# Minibinder replacements against a Streptomyces carrier domain-containing protein

The target is a carrier domain-containing protein from Streptomyces.

Target sequence: MNEQESVAREMTAIWCEVLDLGADEMDPDESLFEVGGTSLQAVKLMTRIQEAFGVELELTVVFAEGSVARLTELVEADLLAELDALEPAEVERLLREEAQNG

Starting binder: SRAAAIRIMAGIRPDQLKLLIDEHDRKDDSPESRILLRYAREFYRRMDEEGEPLTDDELLLLYYVFRDAVPDLFYEIFFN

Computed backbone of the complex, before any changes:
């Protein structure tokens, strides 16, 4: 994929669902505070994001940096760190899959 | 207003935080509130037992949690 569209699209869907917004009503740079989100909605966001992406997210981060754009960046960074932590045997398996297709 | 929220909360004492936690717990027993209170109780334990200041992000969380949930007691503690 030529960009981080899949994480951003899922994040947008979660954000709009939790905050009951239409996609045309969402500004990816507006924080939870600016859109009038509540502390309970912040918990719902945290929970839904953790379930969707398999990441751990602190509630303080959702409050402090909670916009679609920023949360997308944080999830992408966490997923990249997970890939970097893969065991050497898993990396070798992926490389062998490429050689078998070649 | 982020700076204002942080400044207001920076003066919080452990006894004040405990009052806010107890009142919130009495008023709301939802699953979301239990998660919020788990964070607030951990911050209370750090302040009370370890004497450690809260971070700006932690203060901001407490501001919104208690302003939303227990506005009358919140106002009494910080604006009276």

All structures, and all judgments of whether a change strengthens, weakens or preserves binding, come from computation rather than measurement.

## The helical binding face

The first mutant is V65S, in binder helix 4, where valine only grazes target S39. The variant is predicted to bind much more strongly than the starting design and becomes the current lead. Serine hydrogen-bonds to S39, suggesting that a small polar side chain suits this spot. Elsewhere, binder L60 gains contact with target F63, while binder D68 loses its hydrogen bond to the S39 backbone.

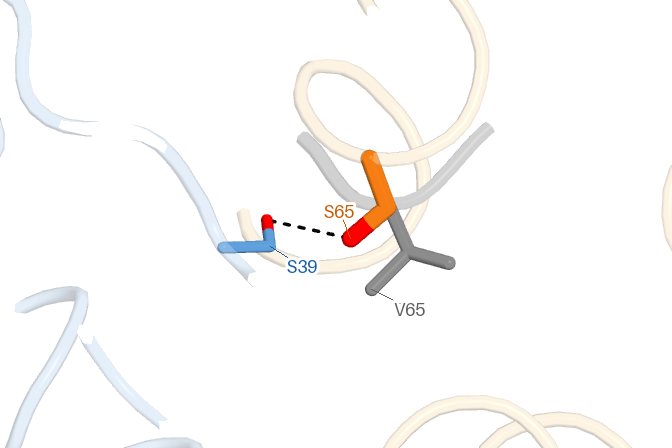
V65S beside target S39, with the old side chain gray, the new one orange and target residues blue. These views use one predicted model apiece and draw its polar contacts as dashes; the text follows the consensus of the predictions, so the two can differ.

I35Y+L60W replaces a helix 3 isoleucine resting on target V43 and a helix 4 leucine against target F33, F63 and A64. The pair has no clear predicted effect and is not retained. Tyrosine additionally reaches target M46, while tryptophan leaves A64 and hydrogen-bonds to the F63 backbone. Binder Y64 also gains a hydrogen bond to the target L32 backbone, but other contacts are lost, so the changes may offset one another.

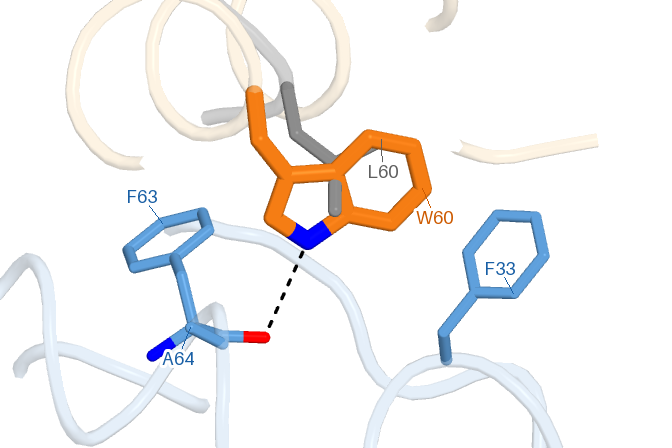
L60W with target F33, F63 and A64.

L61G removes a helix 4 side chain nestled among target L59, T60 and F63. It is likely to be highly detrimental to binding, and the current lead stands. No reliable binding mode emerges. Glycine probably leaves this largely hydrophobic patch unfilled and may also weaken the helix.

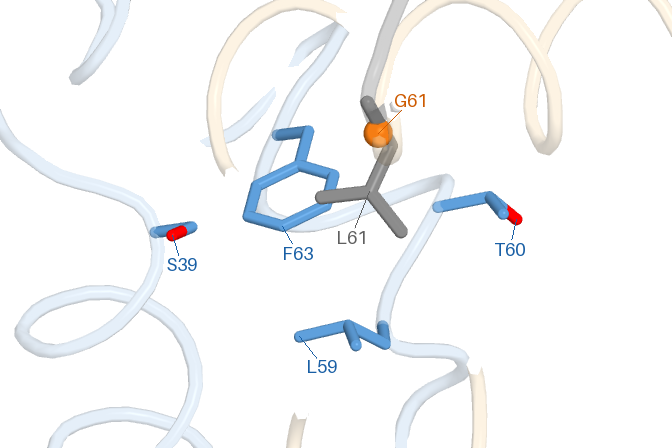
L61G with target S39, L59, T60 and F63.

R2H+E32R alters a helix 1 arginine that brushes target F33 and a helix 3 glutamate lying against target L40 and V43. The variant is expected to bind far more weakly than the current lead and is discarded. It cannot be placed reliably on the target. Arginine at 32 might be repelled by nearby target K44, although the two replacements cannot be assessed separately.

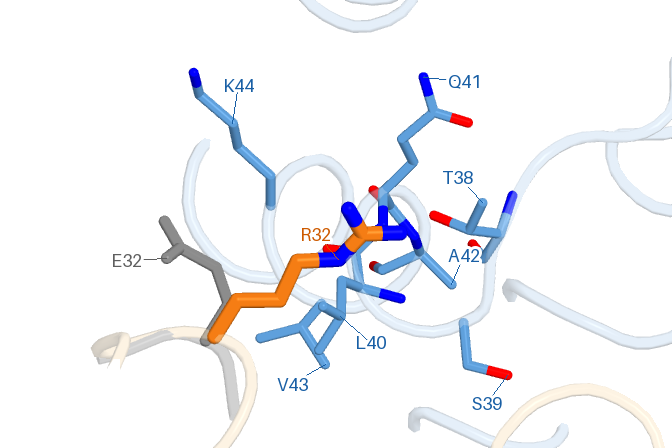
E32R, overlaid on the earlier design's pose, with target residues T38 through K44.

## Around target F63 and S39

R7E+L60N changes a helix 1 arginine without persistent target contact and the leucine against target F33, F63 and A64. The predicted effect is favorable, and both replacements enter the current lead. Binder E7 still makes no lasting contact, and N60 only skims F63. The contacts do not explain the gain, which cannot be assigned to either replacement alone.

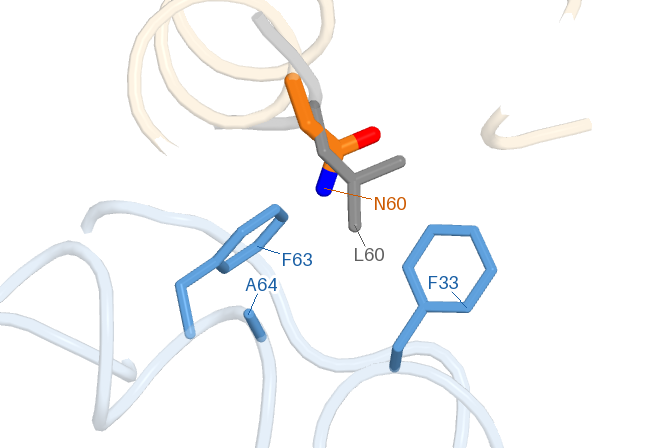
L60N with target F33, F63 and A64.

S65F replaces the serine that hydrogen-bonds to target S39. It is likely to be detrimental to binding and is dropped. Phenylalanine makes only glancing contact with target S39 and F63, so the ring apparently offers little in exchange for the hydroxyl.

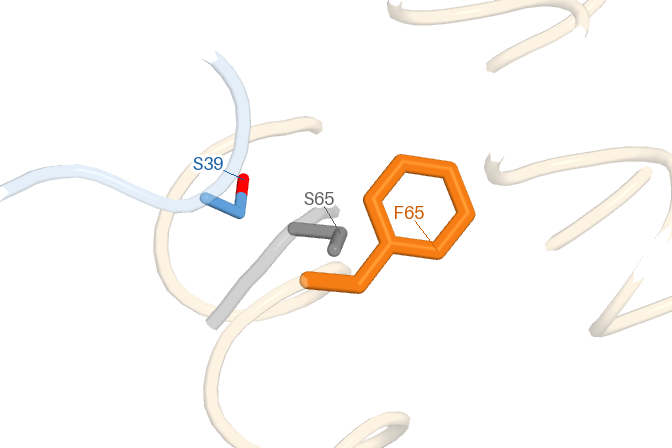
S65F beside target S39.

S65V restores the original valine in place of the same hydrogen-bonding serine. The variant is predicted to bind less strongly than the current lead, so serine stays. Valine lies against target F63 and bonds to target S39 through the binder backbone, and binder D68 regains its hydrogen bond. These contacts apparently do not compensate, again suggesting that position 65 prefers a small polar side chain.

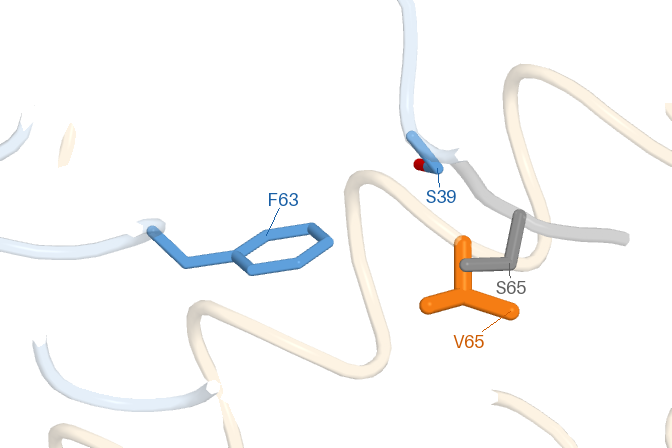
S65V with target S39 and F63.

## The loop after helix 4

V70D changes a binder loop valine with no consistent target contact. The modelled effect on binding is strongly unfavorable, and the mutant is set aside. No dependable complex is obtained. Interface contacts offer no explanation, but the valine may support the binder's own fold in a way that a charged residue cannot.

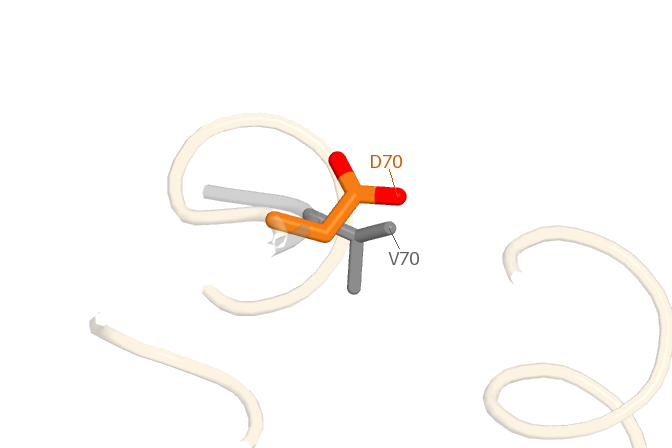
V70D overlaid on the earlier design's pose, with no target residue close enough to be drawn.

D68S replaces a binder loop aspartate that lightly touches target T38. It is likely to be very harmful to binding, so aspartate is kept. Serine makes no persistent target contact. Losing so faint a contact hardly explains the drop, and the aspartate may instead shape the loop or contribute through its charge.

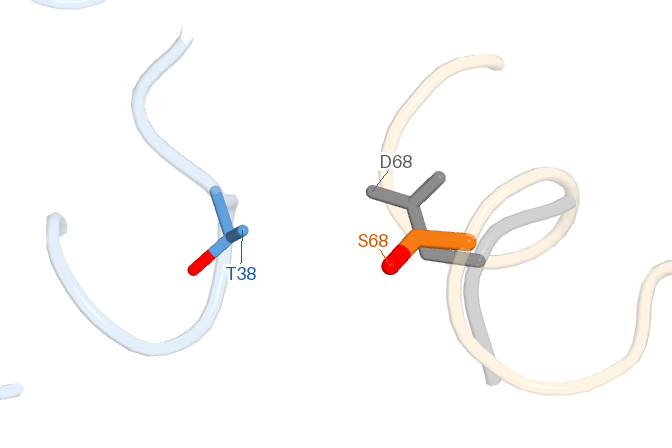
D68S beside target T38.

## Helix 3 along target V43 and L59

I35S replaces the binder isoleucine resting on target V43. The variant is expected to bind less strongly than the current lead and is not adopted. Serine only brushes target V43 and M46. Together with the tolerated double mutant containing tyrosine here, this suggests a need for enough nonpolar surface to cover V43.

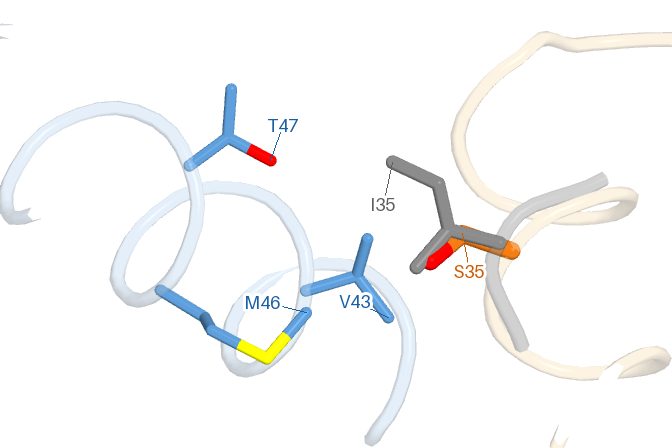
I35S with target V43, M46 and T47.

Y39L replaces a binder tyrosine that contacts target M46 and L59 and hydrogen-bonds to the L59 backbone. The predicted effect is favorable, and the mutant becomes the current lead. Leucine keeps only the packing against L59. Binder L36 shifts from target L40 to V43, and binder S65 loses its hydrogen bond to target S39. The smaller side chain may let the helix settle more closely, though the contacts alone do not establish this.

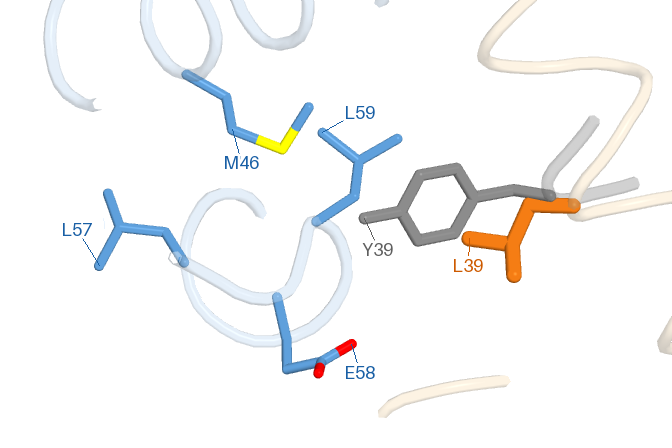
Y39L with target M46, L57, E58 and L59.

## Helix 4 along target F33, T60 and F63

Y64F removes the hydroxyl from a binder tyrosine packed against target F33 and F63. It is likely to be highly detrimental to binding and is rejected. Phenylalanine retains both contacts, and binder S65 recovers its hydrogen bond. However, binder E32 loses target K44, binder L36 loses target V43, and binder D57 approaches the like-charged target E65. The hydroxyl may help position the binder, although it has no persistent target partner in the current lead.

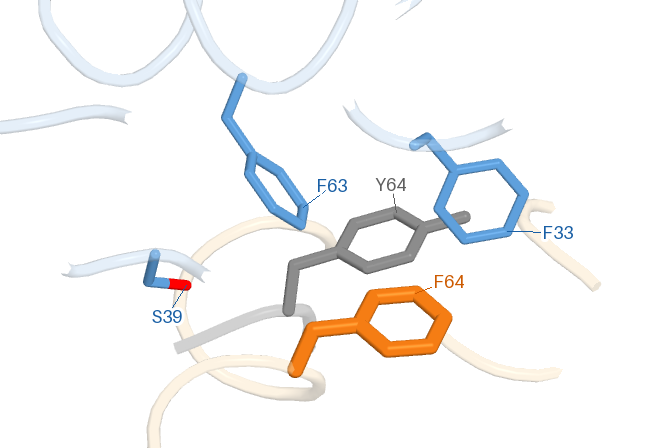
Y64F with target F33, S39 and F63.

E58H replaces a binder glutamate in marginal contact with target T60. The variant is predicted to bind much less strongly than the current lead, which is retained. Histidine touches T60 just as lightly, leaving the decline unexplained by contacts. The negative charge may matter within the binder itself.

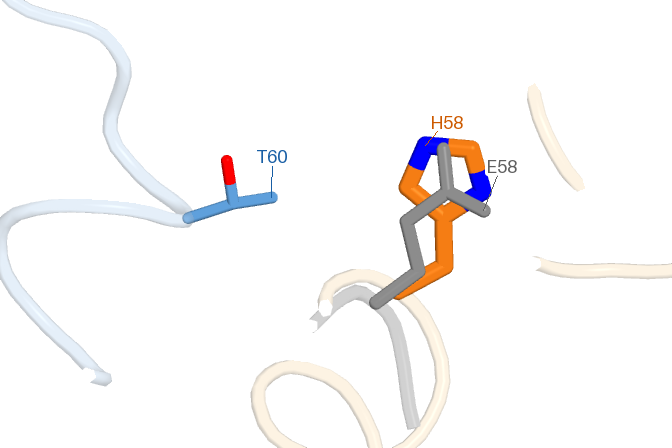
E58H beside target T60.

Y64V puts a short, branched side chain in place of the tyrosine against target F33 and F63. The computed effect on binding is strongly unfavorable, and tyrosine stays. Valine still reaches both rings, but binder L36 again loses target V43. As with phenylalanine, hydrophobic contact alone appears insufficient.

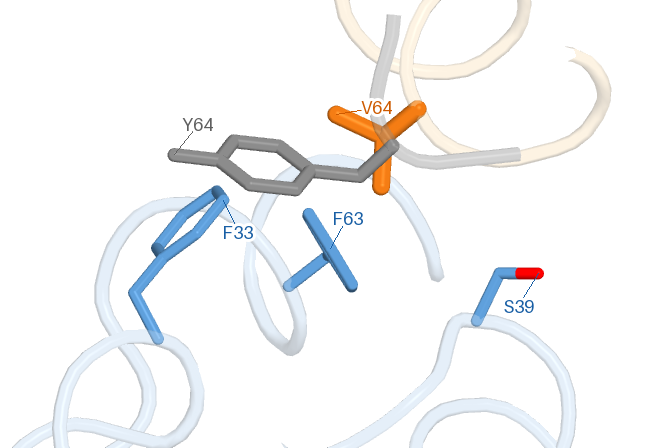
Y64V with target F33, S39 and F63.

Y64F+S65V changes that tyrosine together with the adjacent serine, which now only grazes target S39 and F63. The pair is likely to be very damaging to binding and is not carried forward. Binder F64 contacts both target rings, and V65 packs against F63. Y64F alone already gives a large predicted loss, and the added valine does not rescue it.

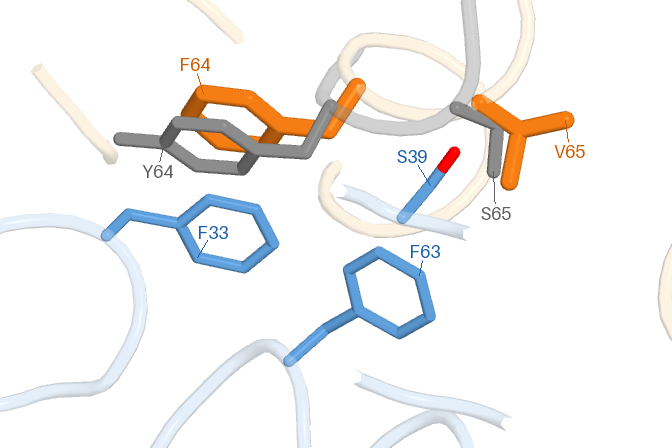
Y64F+S65V with target F33, S39 and F63.

## Helix 3 beside target K44

E32M replaces the binder glutamate lying along target L40, V43 and K44. The variant is expected to bind far more weakly than the current lead and is discarded. Its position on the target is unresolved. Methionine offers similar reach without charge, so attraction to K44 may matter here, consistent with the earlier mutant containing E32R.

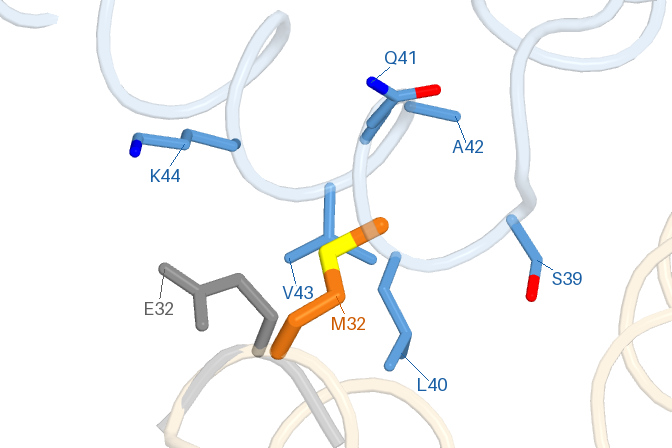
E32M, overlaid on the earlier design's pose, with target residues S39 through K44.

## The overall interface

The best design carries R7E+Y39L+L60N+V65S. It is predicted to bind much more strongly than the starting design, with a confidently modelled interface.

Final binder: SRAAAIEIMAGIRPDQLKLLIDEHDRKDDSPESRILLRLAREFYRRMDEEGEPLTDDELNLLYYSFRDAVPDLFYEIFFN

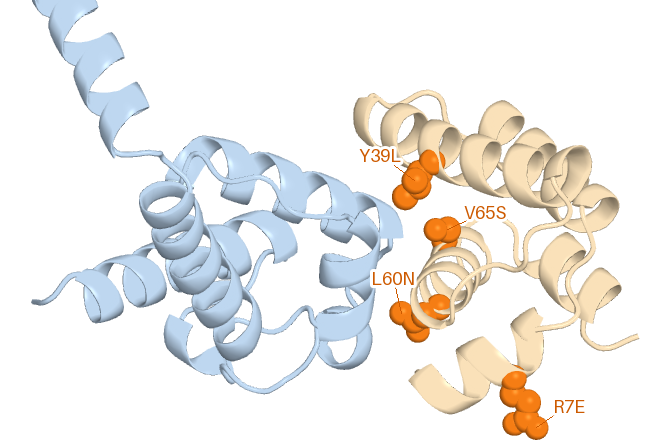
The final complex, with the target pale blue, the binder pale orange and side chains that differ from the start as orange spheres.

The predictions favor two binder helices covering a largely hydrophobic target surface. On helix 3, they favor glutamate at 32 beside target L40, V43 and K44, nonpolar bulk at 35 over target V43, and leucine over tyrosine at 39 against target L59. Binder L36, never varied, spans target V43 and F63.

On helix 4, they favor leucine at 61 against target L59, T60 and F63, and specifically tyrosine at 64 against target F33 and F63. Serine is preferred to valine or phenylalanine at 65, although its hydrogen bond does not persist in the final model. Binder N60 hydrogen-bonds to the target F63 backbone in that model, but its benefit is not separated from that of E7.

The predictions argue against removing the charge at binder position 32, cutting back the side chains at 35 or 61, or losing the hydroxyl at 64. They also favor keeping binder E58, D68 and V70, where replacements bring large predicted losses despite little or no direct contact with the target.